# Reading the basic face of bL17: a nanobody design review

One leucine stands out on this target. It sits between an isoleucine and a lysine, in a stretch crowded with basic side chains, so any binder settling there has to satisfy a greasy patch and a good deal of positive charge at once. The target is the bacterial large ribosomal subunit protein bL17, a component of the ribosome. The binder is a nanobody, a single antibody domain that reaches its target mostly through three loops, CDR1, CDR2 and CDR3.

Target, bL17: MRHRKKGRSLSRTASHRKATLRNMATSLFRHERIETTTAKAKELRPYAERLITMARRGDLHSRRLAARHVADREVLGKLFTDIAPRFQERPGGYTRILKLGHRKGDAAEMALIELVERTDA

Starting nanobody: QVQLQESGGGLVQAGGSLRLSCAASGSISGFNHLGWYRQAPGKLRELVAAILSGGFTYYADSVKGRFTISRDNAKNTVYLQMNSLKAEDTAVYYCNANNDGPKKNEEYWGQGTQVTVSS

Predicted starting complex, target first:
């Protein structure tokens, strides 16, 4: 009775991972800097950068596509009217990752991911 | 290419203070992450403090209220003021400069400076 296979968690892990990415991207655009694991930060980077690229295009089609990923209406607006304009002269590389190290022994490595062009409150 | 050189480490009694300096061989104004990491024997390297883009600062919970990171762009130097030192602060402290970008992954580390806190 030591172990059971994690079949259910594998299926839920894929669905949960997609929801987590959408939530993290929304949080990144809201706060412009978030803390997460290094693995999640590396996964989030291309996802968030694609959304910024959509927002730089600025057309209705791009806005509808981005809305599937950023459900928060205020954050979606911020992405298109505030964040994306900062990057019009930059062909890519809208985020950066700072590794924080491991806080509790063998715990997963933590990282900060942030927008390279930020407004700091 | 930038070189980082730490100084200011040494032996200090618990409750004492030290100020670490990290001198860069070139401009640090172009780097958006400047930080101090530490590594104690047998432990993993951990972030202690960082200056991020926009001047935002980050501190590990274990050092909040005791350590202060600052920078002087004119001198290309980053500082870590360490007050109320404890034995658990004993480690090698490393300066780090990072400018992670789309076609550029610049990360530089210093050689490290030993801080030893005696009880």
């Amino acid at each position: 009775m030591r172990h059971r296979k994690k079949g259910r968690s594998l299926s839920r892990t894929a669905s949960h991972r997609k929801a987590t990415l959408r939530n993290m991207a929304t949080s990144l655009f809201r706060h412009e800097r978030i803390e997460t694991t290094t693995a999640k930060a590396k996964e989030l980077r291309p996802y968030a950068e694609r959304l910024i690229t959509m927002a730089r295009r600025g057309d209705l089609h791009s806005r509808r596509l981005a809305a599937r990923h950023v459900a928060d209406r205020e954050v979606l607006g911020k992405l298109f009217t505030d964040i994306a304009p900062r990057f019009q002269e930059r062909p890519g590389g809208y985020t950066r990752i700072l590794k924080l190290g491991h806080r509790k022994g063998d715990a997963a490595e933590m990282a900060l991911i942030e927008l390279v062009e930020r407004t700091d409150a | 290419q930038v070189q980082l050189q730490e100084s200011g480490g040494g032996l200090v009694q618990a409750g004492g203070s030290l100020r670490l300096s990290c001198a860069a061989s070139g401009s640090i104004s172009g780097f958006n992450h400047l930080g101090w990491y530490r590594q104690a024997p047998g432990k993993l390297r951990e972030l202690v403090a960082a200056i991020l883009s926009g001047g935002f600062t980050y501190y590990a919970d274990s050092v909040k209220g005791r350590f202060t990171i600052s920078r002087d762009n004119a001198k290309n130097t980053v500082y870590l003021q360490m007050n109320s030192l404890k034995a658990e602060d004993t480690a090698v402290y490393y300066c780090n400069a990072n400018n992670d970008g789309p076609k550029k992954n610049e990360e530089y580390w210093g050689q490290g400076t030993q801080v030893t806190v005696s009880s």

That leucine is L98 of the target. Strand residues around it include R96, K99 and L100, while K42 and R45 lie on a helix. Numbers here simply count along each chain as shown, so they will not match standard antibody numbering. Every structure and every outcome below was computed, not measured at the bench. Each round started from the running best, and an edit was carried forward only if it displaced that design.

## CDR1 and CDR2 over L98

The first round made two edits together: H33Y in CDR1 and F56N in CDR2. The affinity conferred by H33Y and F56N was predicted to exceed that of the starting design, and the pair became the running best. The start had no reliable modelled pose, so its old contacts cannot be described. In the new model, the binder's Y33 lay against the target's L98 and its side chain hydrogen-bonded to the backbone of K99. N56 held no lasting contact. Tyrosine plausibly suits this spot because it offers both an aromatic face and a polar hydroxyl, but the round did not separate the two edits.

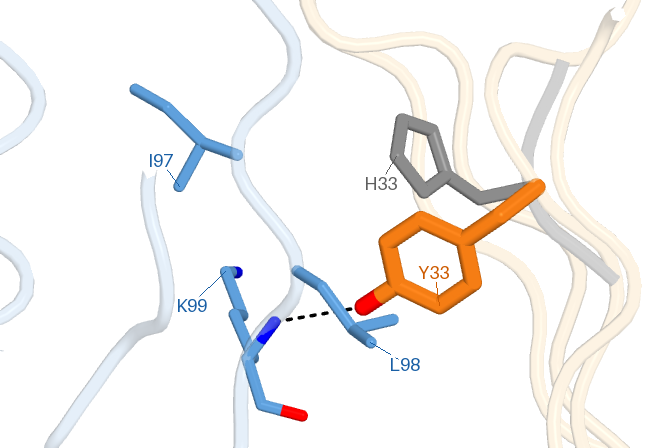
Close-up of H33Y, with the old side chain in gray, the new one in orange and target residues I97, L98 and K99 in blue. These views use one predicted model apiece and draw its polar contacts as dashes; the text follows the consensus of the predictions, so the two can differ.

Next, consider Y33F, a single edit in CDR1. Relative to the running best, the predicted affinity was lowered by a large margin, and Y33 stayed. The edit kept the aromatic ring and removed only the hydroxyl. Y33 had used its side chain to bond to the K99 backbone, which phenylalanine cannot do. Losing that bond is the likeliest reason, though the variant had no dependable pose in which to check it.

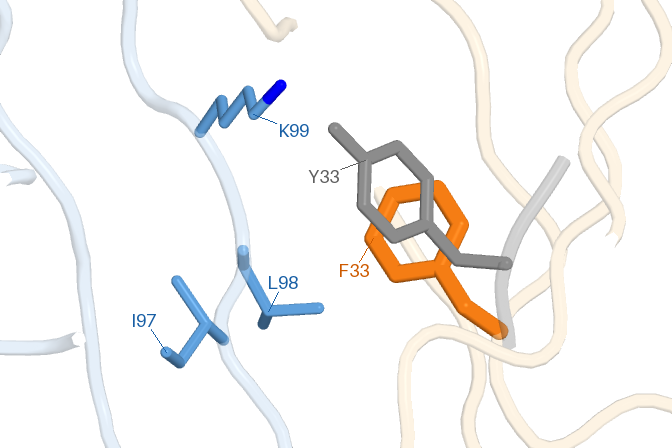
Close-up of Y33F beside target residues I97, L98 and K99.

The third round tried L52F in CDR2. Binding to the target under L52F was predicted to be improved, and F52 was carried forward. Both side chains rested on the target's R96 and L98, so the list of contacts did not change. Phenylalanine is larger and aromatic, and may simply cover more of the same surface.

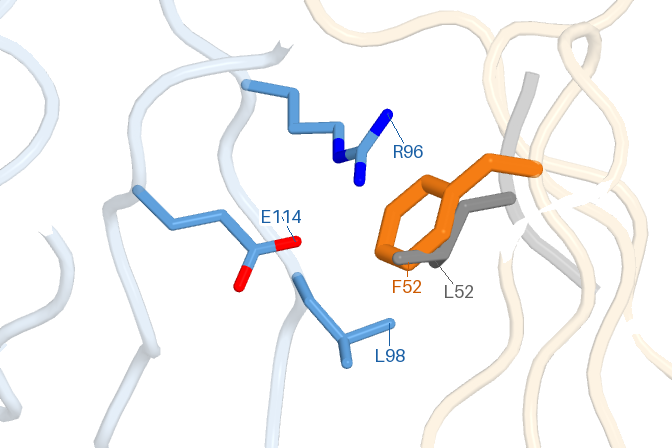
Close-up of L52F with target residues R96, L98 and E114.

## CDR3 beside K42, R45 and K99

Three CDR3 edits then came together: D100Q, N105D and E107D. Binding to the target after this set was predicted to be improved, and all three joined the running best. D100 had formed a salt bridge with K42, and its backbone had hydrogen-bonded to R45. Q100 gave up that charge pairing, but its side chain bonded to R45 and to the backbone of I97. N105 had made no lasting contact, whereas D105 formed salt bridges with K42 and K99. At 107, the shorter acid kept the salt bridge with K99. An acid at 105 makes sense between two lysines, although the credit belongs to the set.

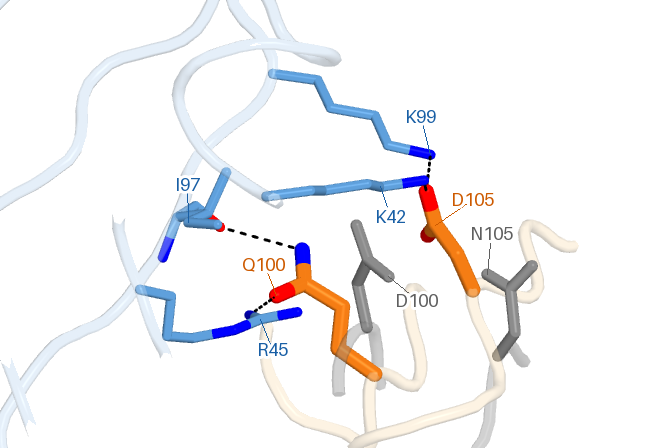
Close-up of D100Q and N105D with target residues K42, R45, I97 and K99.

Another trio followed: Y33I in CDR1, Y58H in CDR2 and N98T at the start of CDR3. If the binder were edited this way, the prediction was that it would bind the target about as strongly, so the running best stood. I33 only grazed R96, I97 and L98, and had no side-chain bond to offer the K99 backbone. Y58 had covered L98, L100 and L112; H58 kept only L98 but gained a hydrogen bond to the target's R33. T98 lost a slight touch on K99, and D105 swapped its lysine partners for R45. Gains and losses may have offset one another, but the contacts do not settle why isoleucine was tolerated here.

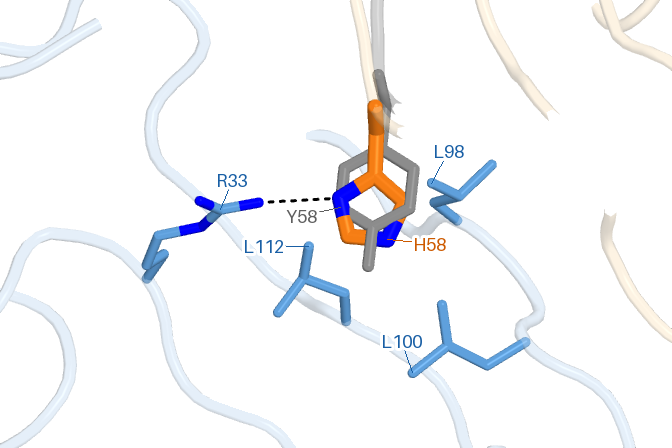
Close-up of Y58H with target residues R33, L98, L100 and L112.

N98P was then tested alone. The affinity conferred by N98P was predicted to trail that of the running best by a wide margin, and N98 was kept. N98 had made only glancing contact with K99, so lost contact is a poor explanation. Proline restricts the backbone, and may have kept CDR3 from taking the shape it needs. The model gave no trustworthy pose to confirm that.

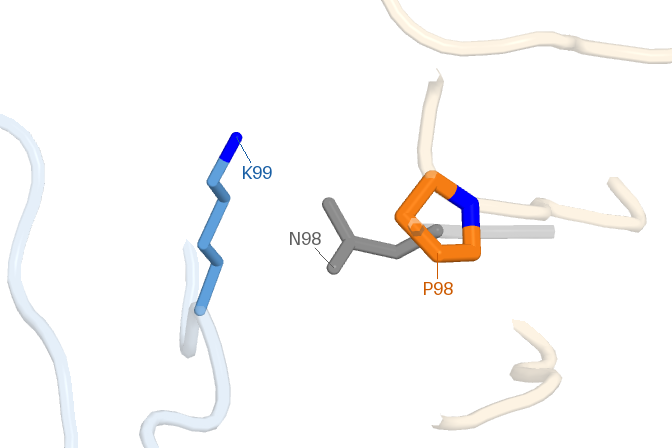
Close-up of N98P, laid onto the earlier design's pose, with target residue K99.

## The hydrophobic floor and its acidic edge

Consider F52I in CDR2 together with D107M in CDR3. Relative to the running best, predicted affinity was lowered, again by a wide margin, and neither edit was kept. F52 had rested on R96 and L98, and D107 had held a salt bridge with K99. Isoleucine is smaller and not aromatic, while methionine has no charge to pair with a lysine. Either loss could have contributed, and the round cannot divide the blame. No reliable pose was found.

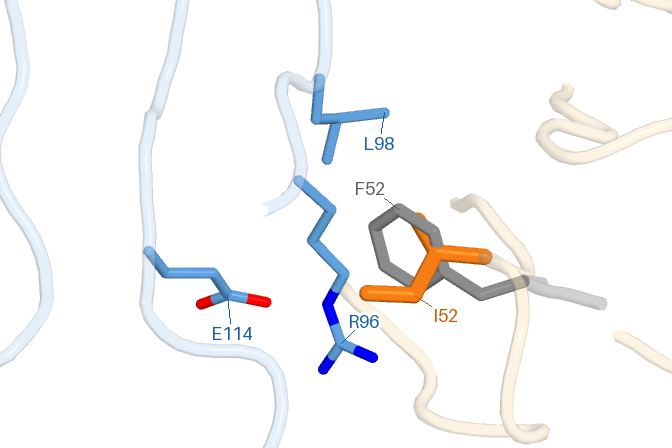
Close-up of F52I, laid onto the earlier design's pose, with target residues R96, L98 and E114.

The next set was Y33H in CDR1, A50E in CDR2 and G101A in CDR3. Binding to the target under these three edits was predicted to be greatly impaired, and the running best was unchanged. Y33 had served both L98 and the K99 backbone, A50 had sat against L98, and G101 had only brushed R45. Placing a charged glutamate where a small alanine met a leucine is a plausible source of trouble, but the edits were not separated and the pose was unreliable.

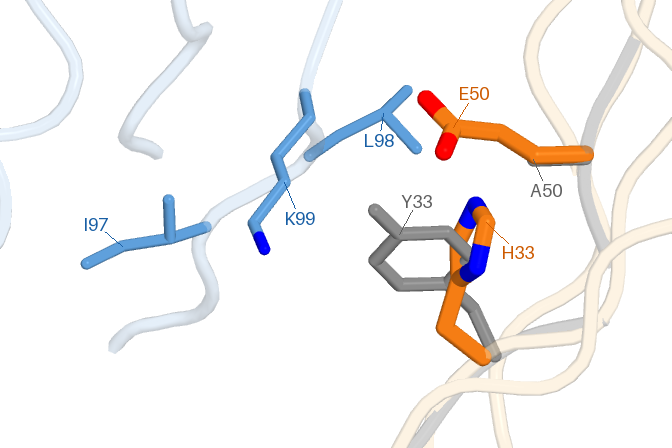
Close-up of A50E and Y33H, laid onto the earlier design's pose, with target residues I97, L98 and K99.

Then came Y33F, Y58F and N98T together. Binding to the target after this trio was predicted to be much reduced, and all three were dropped. F33 made no lasting contact. F58 still covered L98 but lost L100 and L112, and T98 lost the light touch on K99. Elsewhere, A50 came away from L98, Q100 lost its bond to R45, and D105 no longer rested on K42. Y33F had already been costly alone, so the missing hydroxyl at 33 probably mattered here too; the share due to Y58F is unknown.

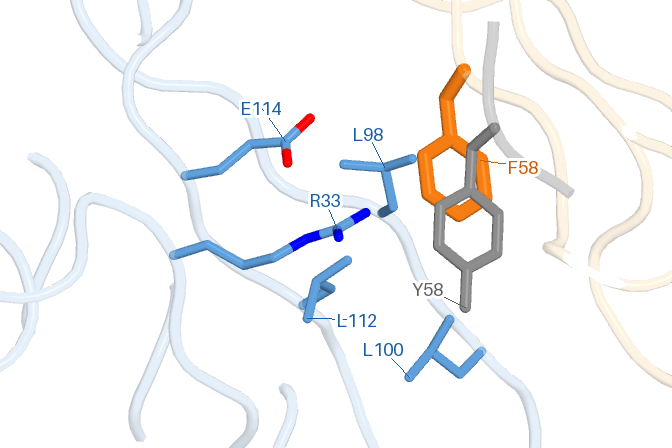
Close-up of Y58F with target residues R33, L98, L100, L112 and E114.

## Charge and polarity across the loops

D105N, a single edit in CDR3, changed an acid to its neutral, similarly sized amide. With this edit, the binder was predicted to bind the target far less strongly, and D105 was kept. D105 had rested on K42 and formed salt bridges with both K42 and K99. Since size hardly changed, the loss of negative charge is the natural inference, even without a dependable pose for the variant.

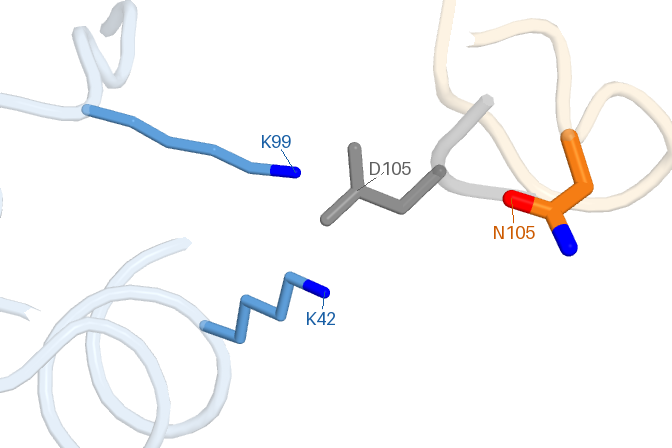
Close-up of D105N, laid onto the earlier design's pose, with target residues K42 and K99.

The following round combined N56K and Y58N in CDR2 with N98K in CDR3. The affinity conferred by the three was predicted to trail that of the running best by a large margin, so none was carried forward. N56 had lightly touched R96, Y58 had covered L98, L100 and L112, and N98 had skimmed K99. Two new lysines near basic target residues would be expected to repel them, and asparagine is a poor stand-in for tyrosine over leucines. Which edit did the most harm cannot be told.

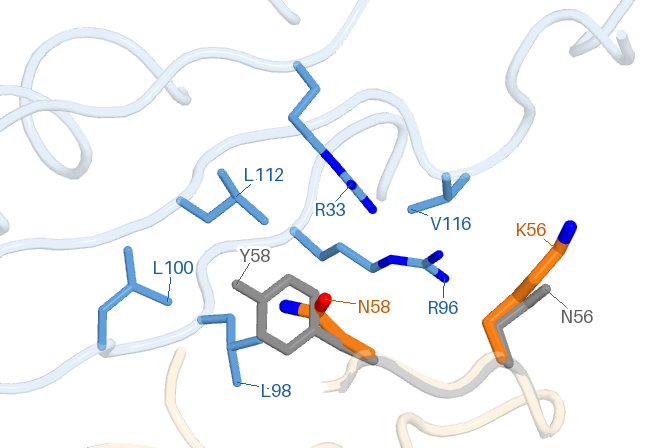
Close-up of Y58N and N56K, laid onto the earlier design's pose, with target residues R33, R96, L98, L100, L112 and V116.

Consider G101T, alone in CDR3. Relative to the running best, predicted affinity was neither raised nor lowered to any real degree, and G101 remained. The glycine had only skimmed R45, and threonine held no lasting contact. With so little at stake, a flat result is unsurprising.

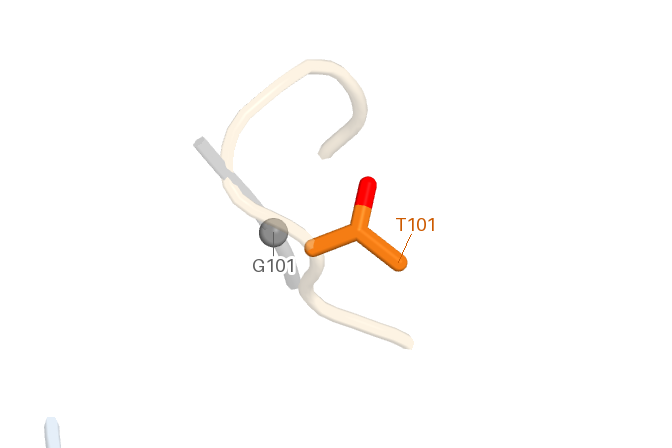
Close-up of G101T, with no target residue near enough to be drawn.

## The tip of CDR2

G54D put an acid at the tip of CDR2. Binding to the target under G54D was predicted to be improved, and D54 entered the running best. G54 had made no lasting contact, while D54 formed a salt bridge with the target's R96. Opposite charges meeting at a formerly idle position offer a simple explanation, and the edit stood alone.

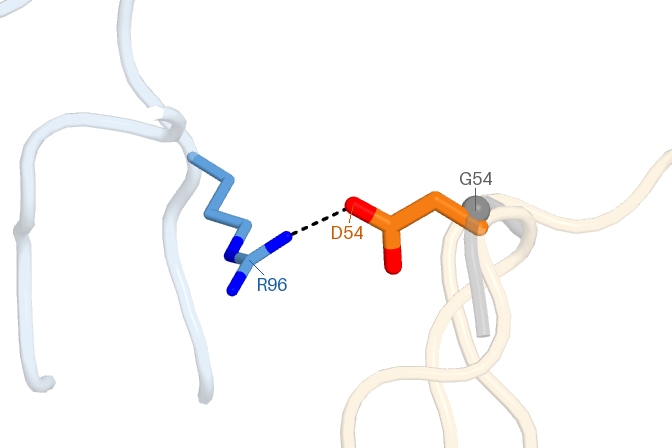
Close-up of G54D with target residue R96.

D54F then tested the same position. Binding to the target after D54F was predicted to be much reduced, and D54 stayed. The salt bridge with R96 disappeared, and F54 merely grazed R90. Q100 gained contact with I97, which evidently did not compensate. An uncharged aromatic cannot replace an acid's pairing with arginine, and that probably explains much of the drop.

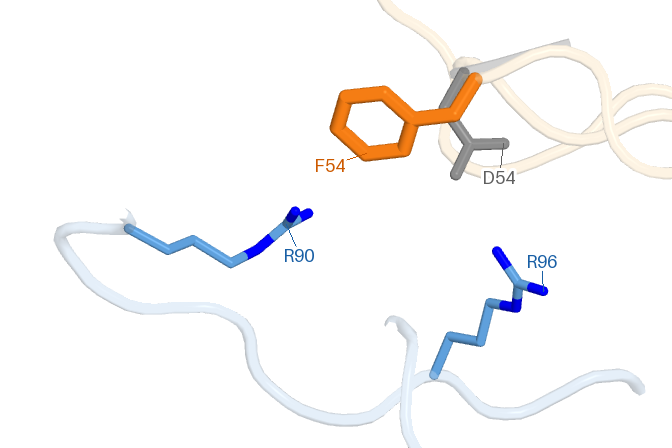
Close-up of D54F with target residues R90 and R96.

## The CDR3 crown and nearby CDR1

G101T returned, now on the design carrying D54. With this edit, the binder was predicted to bind the target about as strongly, and the running best held. Threonine touched R45 as lightly as glycine had. N32 in CDR1 gained a side-chain hydrogen bond to the backbone of I97, yet the prediction did not move; the contacts do not say why.

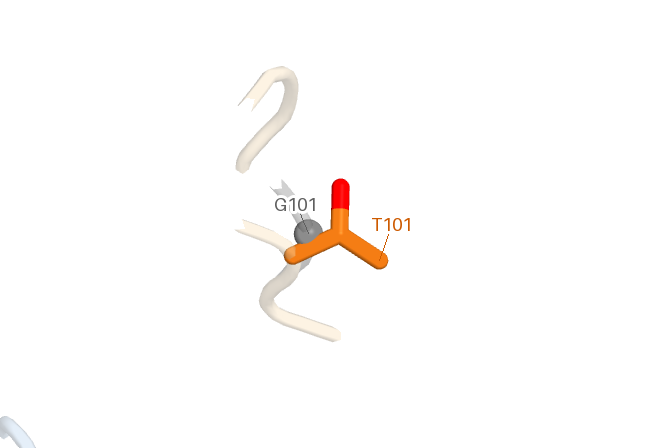
Close-up of G101T on the design carrying D54, with no target residue near enough to be drawn.

K103Y replaced a basic CDR3 residue with an aromatic one. The affinity conferred by K103Y was predicted to roughly equal that of the running best, and K103 was retained. Neither side chain kept a lasting hold on the target, which fits the lack of change.

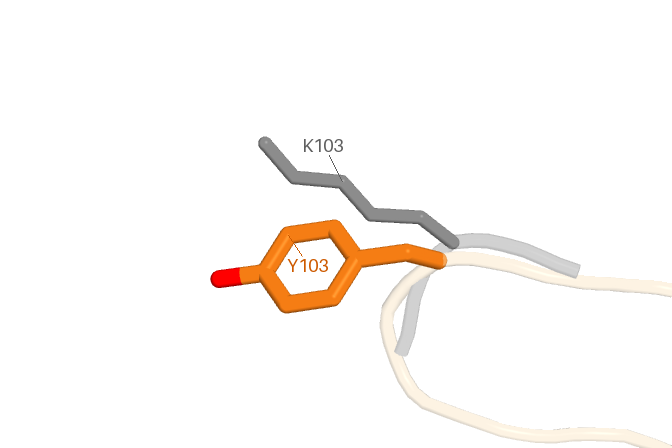
Close-up of K103Y, with no target residue near enough to be drawn.

Consider N99Y, G101T and P102L, three neighbouring CDR3 edits. Relative to the running best, predicted affinity was neither raised nor lowered appreciably, and none was adopted. Y99, like N99, found no steady partner, and T101 still only brushed R45. L102 newly rested on R45, and N32 again bonded to the I97 backbone. A greasy leucine against a charged arginine may add little, though the round did not test it alone.

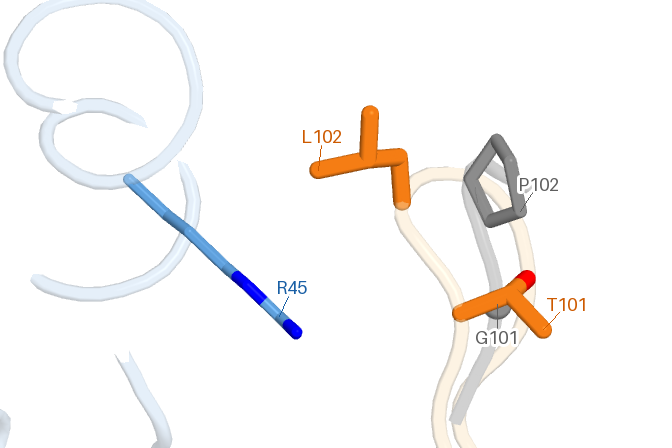
Close-up of G101T and P102L with target residue R45.

The next set joined F52M and D54K in CDR2 with G101N in CDR3. Binding to the target under this trio was predicted to be severely impaired, and the running best stayed in place. F52 had covered R96 and L98, D54 had paired with R96, and G101 had barely met R45. Lysine at 54 reverses the charge facing an arginine, a likely liability, but the edits came together and gave no reliable pose.

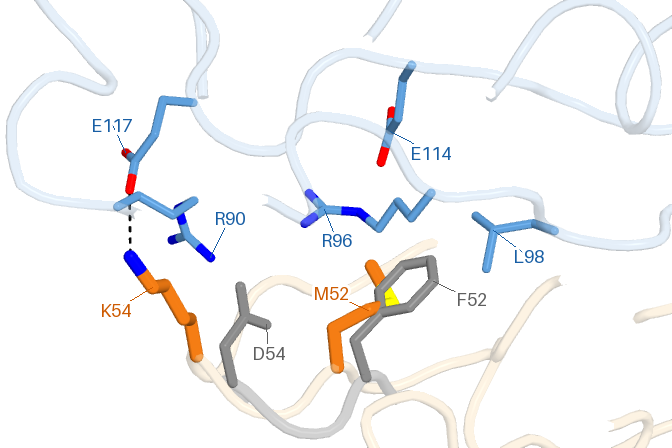
Close-up of F52M and D54K with target residues R90, R96, L98, E114 and E117.

N32T was tried alone in CDR1. Binding to the target after N32T was predicted to be essentially unchanged, and N32 was kept. Neither residue held a steady contact in its model, so there was little for the edit to disturb.

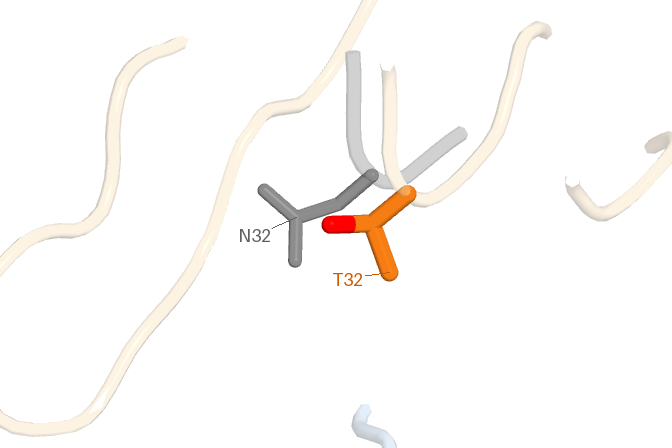
Close-up of N32T, with no target residue near enough to be drawn.

The best design overall was therefore the one that emerged when G54D was added. It was predicted to be far better than the start, with a confidently modelled interface.

Final nanobody: QVQLQESGGGLVQAGGSLRLSCAASGSISGFNYLGWYRQAPGKLRELVAAIFSDGNTYYADSVKGRFTISRDNAKNTVYLQMNSLKAEDTAVYYCNANNQGPKKDEDYWGQGTQVTVSS

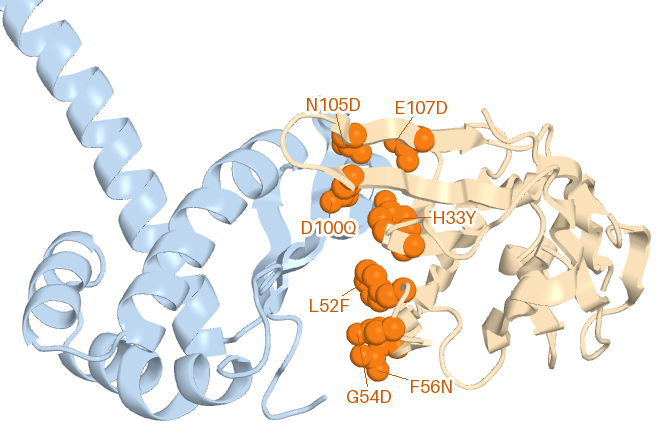
The whole final complex, with the target in pale blue, the binder in pale orange, and the side chains that differ from the start as orange spheres.

## What this face of bL17 wants from a binder

The predictions favor a hydrophobic centre ringed by acids. At the centre, Y33, A50, F52 and Y58 of the binder gather over the target's L98, with Y58 reaching L100 and L112. Framework residues help: L47 covers L98 and L100 and pairs backbone to backbone with L100, L44 meets H102, and Y37 bonds to the K99 backbone. None of those three was varied, so their importance is untested.

Position 33 favors tyrosine, with its ring and hydroxyl. Phenylalanine alone was predicted to be far worse, although isoleucine passed within one combination, so the rule is not absolute. Position 52 favors phenylalanine over leucine; isoleucine and methionine appeared only in combinations that fared badly. Tyrosine looks sensible at 58 and a small residue at 50, but neither position was tested alone.

Around that centre, the predictions favor acids facing bases: D54 toward R96, D105 toward K42 and K99, and D107 toward K99. The evidence is firmest at 54 and 105, where single edits isolated the effect. At 107, both acids kept the salt bridge, and the one neutral replacement came alongside another change. Q100 adds polar bonds to R45 and the I97 backbone, though it arrived as part of a set.

The predictions advise against proline at 98, and against losing the acid at 54 or 105. They also give reason for caution about adding lysines near this basic surface, though those were tried only in groups. Positions 32, 101 and 103 tolerated the single edits tried there, which makes them poor places to look for predicted gains with similar changes, but possible places to adjust other properties.